# Designing a minibinder for an archaeal YhbY family protein

An isoleucine on a β-strand sits at the heart of this site, offering a binder both a hydrophobic side chain and a backbone edge to pair with. The target is a YhbY family RNA-binding protein from Archaea, and the binder has 91 residues.

Target sequence: MVDKTTRKEIITSLGPETPSVIIGRNGLTQAVVDEIASQLKKKGAIKISLHPSIEHRDSFVETLCKSTDAELVDLRGRKAILYRKR

Starting binder: SSSYLSIKEVRKRVKEILEGLESLEEKEKFFDEIFGAYASTGEEVIQKIKKELAKYGVHFDANDKKLRSELLDFMEEQREKFYEEKKKANQ

Structure prediction before any mutation:
Amino acid sequence: MVDKTTRKEIITSLGPETPSVIIGRNGLTQAVVDEIASQLKKKGAIKISLHPSIEHRDSFVETLCKSTDAELVDLRGRKAILYRKR
Amino acid sequence: SSSYLSIKEVRKRVKEILEGLESLEEKEKFFDEIFGAYASTGEEVIQKIKKELAKYGVHFDANDKKLRSELLDFMEEQREKFYEEKKKANQ
Repeated sequence: MVDKTTRKEIITSLGPETPSVIIGRNGLTQAVVDEIASQLKKKGAIKISLHPSIEHRDSFVETLCKSTDAELVDLRGRKAILYRKR
Repeated sequence: SSSYLSIKEVRKRVKEILEGLESLEEKEKFFDEIFGAYASTGEEVIQKIKKELAKYGVHFDANDKKLRSELLDFMEEQREKFYEEKKKANQ
């Protein structure tokens, strides 16, 4: 679990940045999971933009985190910040 | 001979392009060319915006960091508006 201090640092750093990954209309596919996992392995934390058609954002992000072995740092509107220790 | 438009002019031209697309299918194709159907990186999206807008004679400086950020935000906003429109049409 990411601690409170590290969480705040990630949000401050990535909050104003453009998303590293922008999810398309097909939502959560293996290709999306693989791309996000690759970016997390490389960067530790990434910002993701969710496609507007995704209605249940909390559930979608929960599934994504499980699929990529990541932790949700922040979800505001359609922007999610994911973190993976390594 | 092409010249780079300001962010204001690019936004205006994008709205004109979208108004000129007559069907939901044409608009969705426009956004799919830019954002992809699966996933794209922010850098890939910028290059796709450059390529797609060039088809309409719209050219911007893709090396201008502020313009890129503002244009990406604008294009995502337009995509969101489109999917709201699509949702209403399918009700």

That isoleucine is I22. At the start, the binder's short strand and its flanking residues form backbone hydrogen bonds along target S20 to N26. Binder helix 4 rests against target I22, H51 and P52 and makes salt bridges to target E55, R78 and K79.

All structures and binding effects here are computed, not measured. Each candidate is compared with its parent, the best design up to that point.

## 1. Positions 39 and 83

Predicted binding under A to M at position 39 and Y to D at position 83 is preserved. On the binder's strand, methionine reaches beyond target V32 to V21 and E35. In helix 4, aspartate keeps target P52 but trades H51 for S53. A gain and a loss may cancel, and the parent stays.

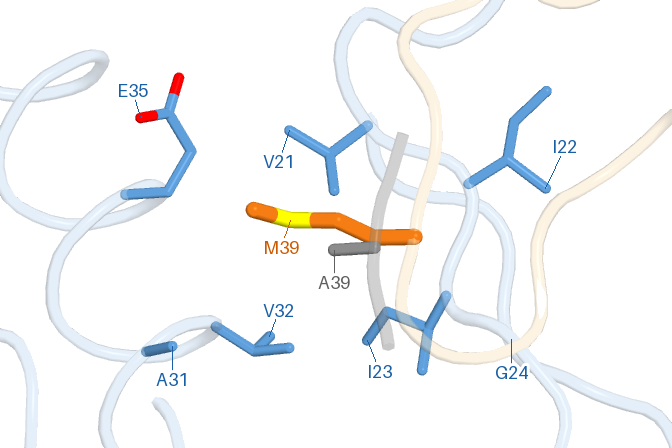
A to M at position 39 (old side chain gray, new orange), with target V21, V32 and E35 in blue. Here and below, any dashes link polar atoms that lie close in one sampled model; the description keeps to bonds found in a majority of the models.

## 2. Positions 40 and 45

Benchmarked against the parent, S to D at position 40 with V to P at position 45 ranks lower for predicted binding. Strand residue 40 loses its backbone bond to target I22, as does binder Y38 to target G24. Proline in helix 3 still meets target I22, so disturbed pairing is the likelier cost.

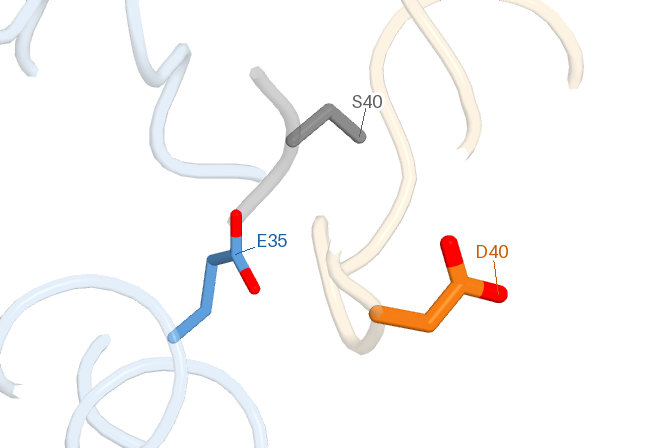
S to D at position 40 near target E35, with the old binder overlaid on the new pose.

## 3. Positions 79 and 83

Carrying R to F at position 79 and Y to W at position 83, the binder is predicted to bind better. Both helix 4 residues keep their contacts, while F79 adds target H51 and W83 adds target S53. Broad aromatic faces probably suit the rings of target H51 and P52. Both mutations carry forward.

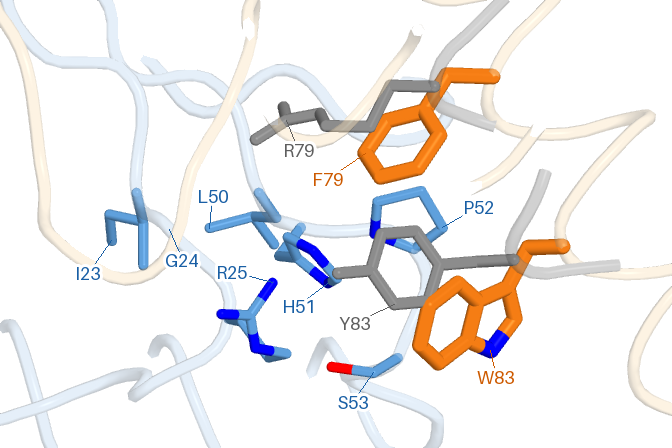
R to F at position 79 and Y to W at position 83, with target H51, P52 and S53.

## 4. Positions 27 and 76

Modelled binding under K to R at position 27 and E to M at position 76 is impaired. Position 27, in helix 2, has no stable target contact either way. In helix 4, uncharged methionine gives up glutamate's hydrogen bond to target S49 and salt bridge to K79, the probable cause.

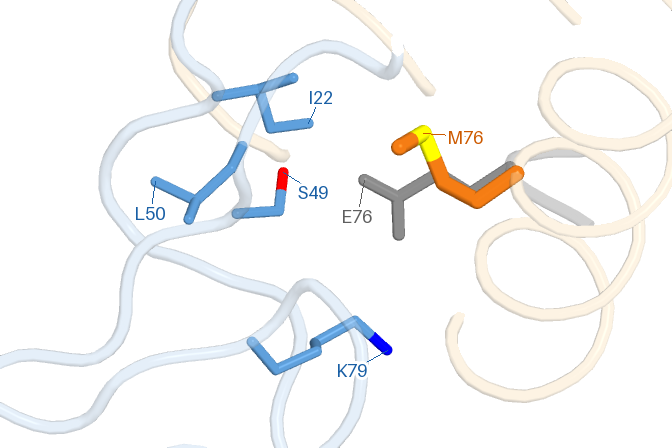
E to M at position 76, with target S49, L50 and K79.

## 5. Positions 36 and 73

Against the parent, G to W at position 36 with D to W at position 73 ranks far lower for predicted binding. Loop residue 36 loses its backbone bond to target R25. In helix 4, tryptophan lies against target K79 where aspartate formed a salt bridge, and bulk may be a poor substitute for charge.

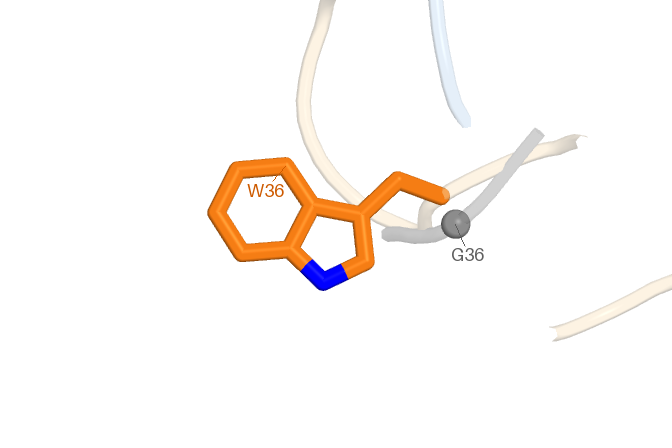
G to W at position 36, with no target residue near enough to draw.

## 6. Positions 35 and 41

With F to E at position 35 and T to V at position 41, the binder is expected to bind far worse. In the parent, loop residue F35 only grazes target I22 and G24, and strand residue T41 grazes target S20 and I22. The candidate cannot be placed reliably, so contacts cannot explain the drop.

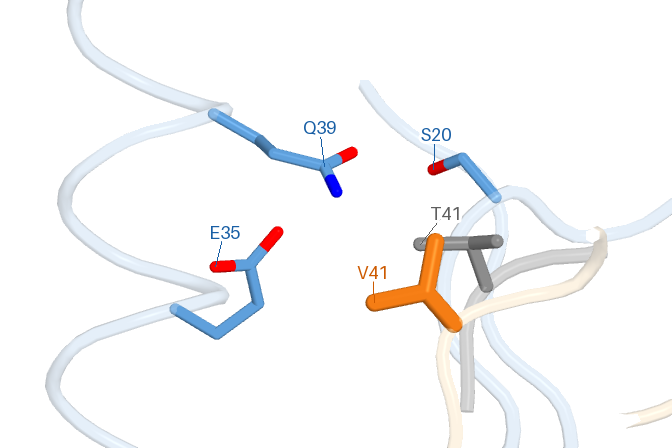
T to V at position 41, with target S20, E35 and Q39.

## 7. Positions 76 and 87

Computed binding under E to K at position 76 and K to R at position 87 is severely impaired. In helix 4, arginine keeps the salt bridge to target E55. Binder K76 hydrogen-bonds to target S49 and the L50 backbone, but loses the bridge to target K79, which it probably repels.

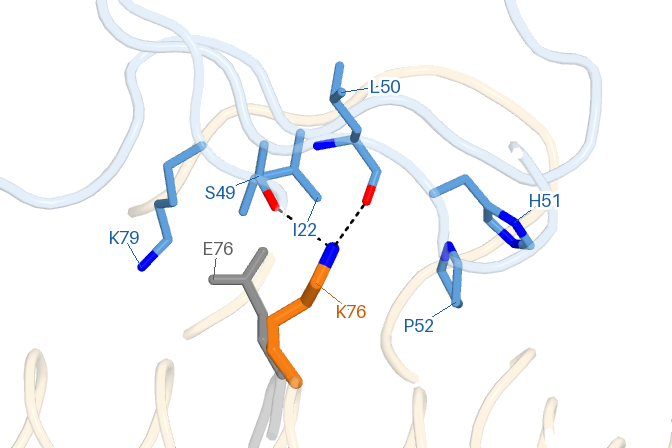
E to K at position 76, with target S49, L50 and K79.

## 8. Positions 40 and 72

The candidate with S to P at position 40 and L to Y at position 72 ranks far lower for predicted binding. Proline lacks an amide hydrogen, and the pairing shifts: target I22 bonds to binder A39 instead, while binder A37 loses its backbone bonds to target R25 and N26. This may outweigh the contact that tyrosine, in helix 4, adds with target P19.

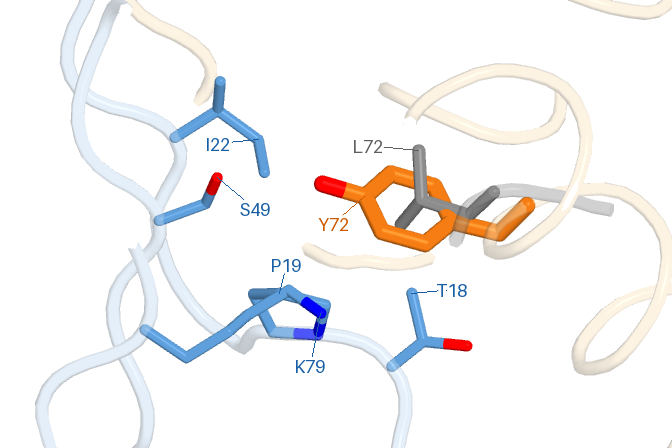
L to Y at position 72, with target T18, P19 and I22.

## 9. Positions 76 and 80

Carrying E to P at position 76 and E to Y at position 80, the binder is predicted to bind far worse. No trustworthy pose emerges. The mutations remove glutamates that paired with target K79 and R78, and proline may also distort helix 4.

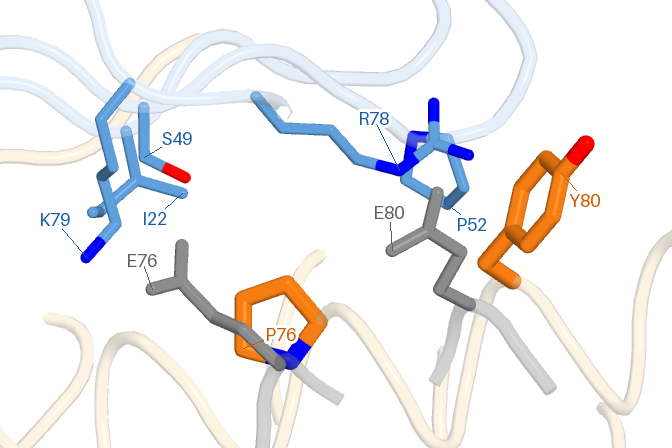
E to P at position 76 and E to Y at position 80, with target S49, R78 and K79.

## 10. Positions 38 and 69

Predicted binding under Y to G at position 38 and S to A at position 69 is about unchanged. In the loop, glycine replaces tyrosine's faint contacts with a backbone bond to target G24. However, helix 4 residue 69 loses its hydrogen bond to target P16, and binder G36 its bond to target R25. The exchange appears even, and neither mutation is kept.

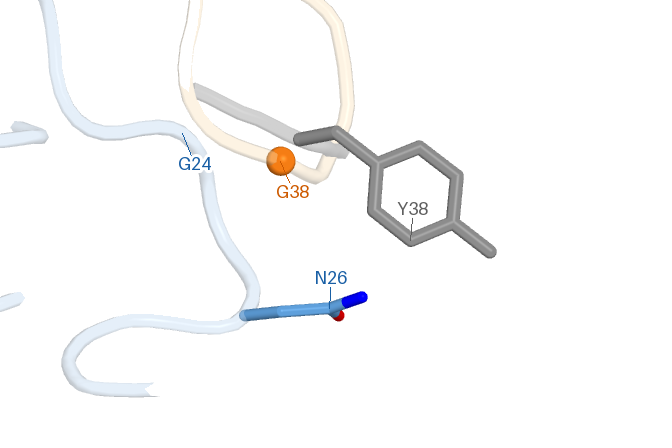
Y to G at position 38, with target G24 and N26.

## 11. Positions 36 and 72

Against the parent, G to N at position 36 with L to H at position 72 ranks far lower for modelled binding. Residue 36 loses its backbone bond to target R25. Histidine keeps leucine's contacts and adds target P19, though its polar ring may sit poorly against target I22.

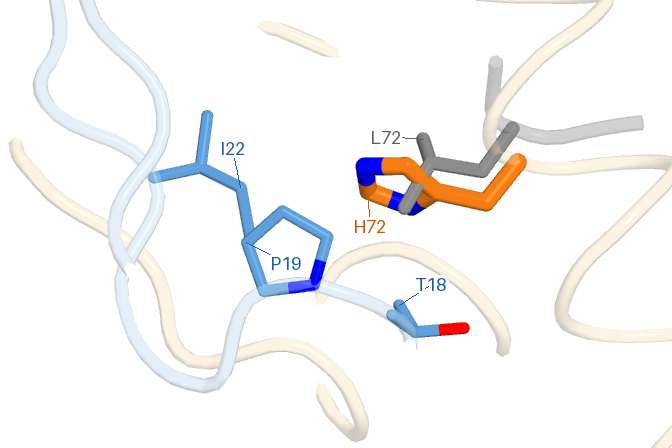
L to H at position 72, with target T18, P19 and I22.

## 12. Positions 11 and 36

With R to K at position 11 and G to I at position 36, the binder is expected to bind better. Position 11, in helix 1, makes no lasting target contact. Target R25 loses both its backbone bond to binder residue 36 and its salt bridge to binder D32, so the contacts leave the gain unexplained. This candidate becomes the parent.

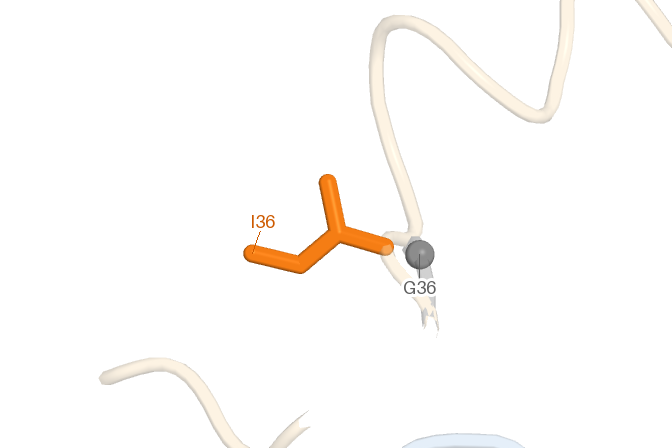
G to I at position 36, with no target residue within drawing range.

## 13. Positions 38 and 69

Predicted binding under Y to G at position 38 and S to A at position 69 is improved on this parent. Glycine again bonds to target G24, and alanine again gives up the bond to target P16. This time binder G42 gains a backbone bond to target S20, and position 36 has none to lose, which may explain the difference. Both mutations are kept.

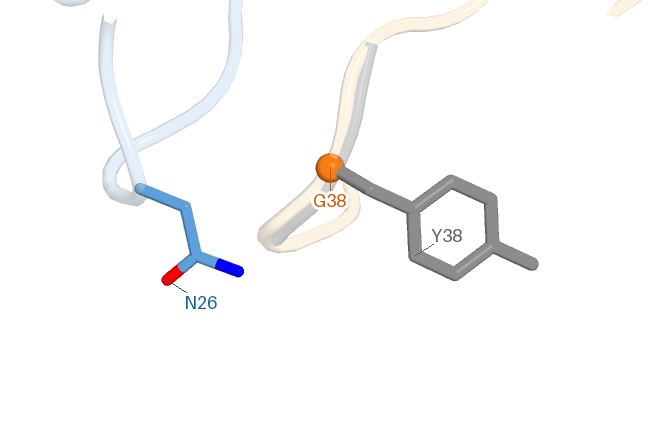
Y to G at position 38, with target N26.

## 14. Positions 39 and 71

Benchmarked against the parent, A to V at position 39 with L to V at position 71 ranks higher for predicted binding. Where alanine only brushed the surface, binder V39 nestles against target A31, V32 and E35. Valine favors strands and plausibly fills this space better. Position 71, in helix 4, remains off the interface. Both carry forward.

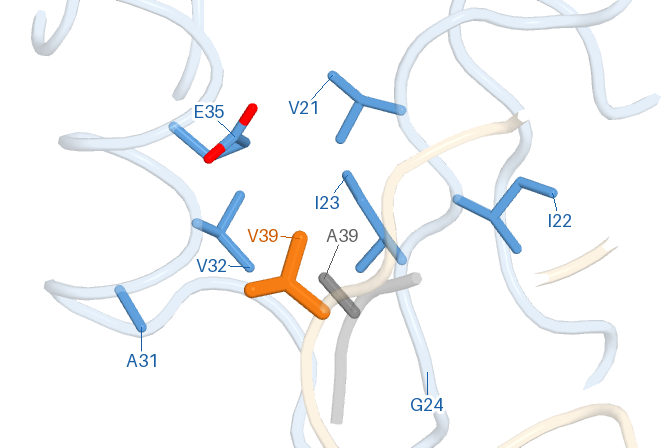
A to V at position 39, with target A31, V32 and E35.

## 15. Positions 45 and 69

Carrying V to R at position 45 and A to T at position 69, the binder is predicted to bind far worse. Threonine gains hydrogen bonds to target T18, but binder L72 loses contact with target I22. Arginine still meets that isoleucine, perhaps at the cost of placing charge in a hydrophobic spot.

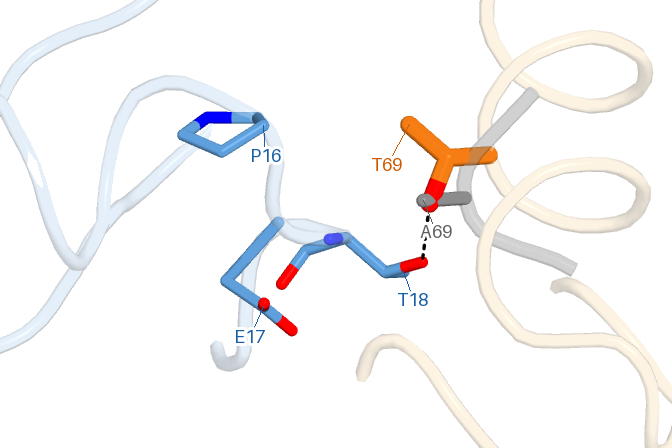
A to T at position 69, with target P16, E17 and T18.

## 16. Positions 46 and 80

Computed binding under I to P at position 46 and E to V at position 80 is greatly impaired. Valine loses the salt bridge to target R78, and binder D73 loses its bridge to target K79. Proline gives up only a faint contact with target T18 but could destabilize helix 3.

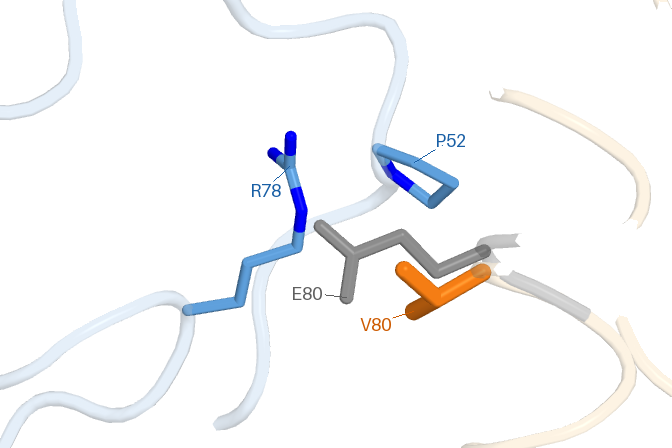
E to V at position 80, with target P52 and R78.

## 17. Positions 35 and 69

Against the parent, F to Q at position 35 with A to L at position 69 ranks far lower for predicted binding. Glutamine gains hydrogen bonds to target R25 and H51, and leucine presses against target P16 and E17. Yet binder G42 loses its bond to target S20 and binder L72 leaves target I22, suggesting a shift away from the central contacts.

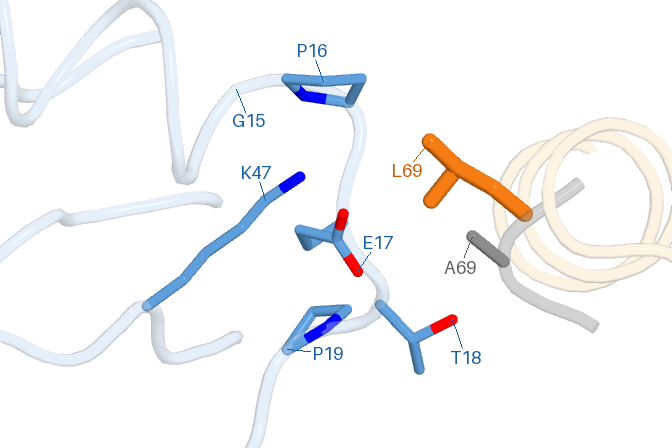
A to L at position 69, with target P16, E17 and T18.

## The resulting design

Candidate 14 is the overall best, ranking far above the start for predicted binding, with a confidently modelled interface. It carries K11, I36, G38, V39, A69, V71, F79 and W83.

Final sequence: SSSYLSIKEVKKRVKEILEGLESLEEKEKFFDEIFIAGVSTGEEVIQKIKKELAKYGVHFDANDKKLRAEVLDFMEEQFEKFWEEKKKANQ

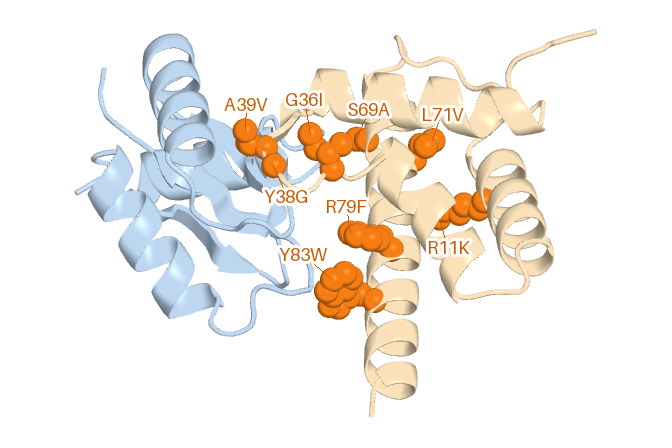
The final complex, with the target pale blue, the binder pale orange and side chains that differ from the start as orange spheres.

## What this target wants

The predictions favor backbone pairing from binder positions 37, 38, 40 and 42 to target S20 through N26, with glycine at 38 and valine at 39. They favor aliphatic side chains at binder positions 45 and 72 around target I22, aromatics at 79 and 83 over target H51 and P52, and acids at 73, 76 and 80 facing target R78 and K79.

They disfavor removing those acids, putting proline in the strand or interface helices, making binder positions 35, 45 or 72 polar, and going larger than serine at 69. Because mutations come in pairs, each single-position preference is an inference.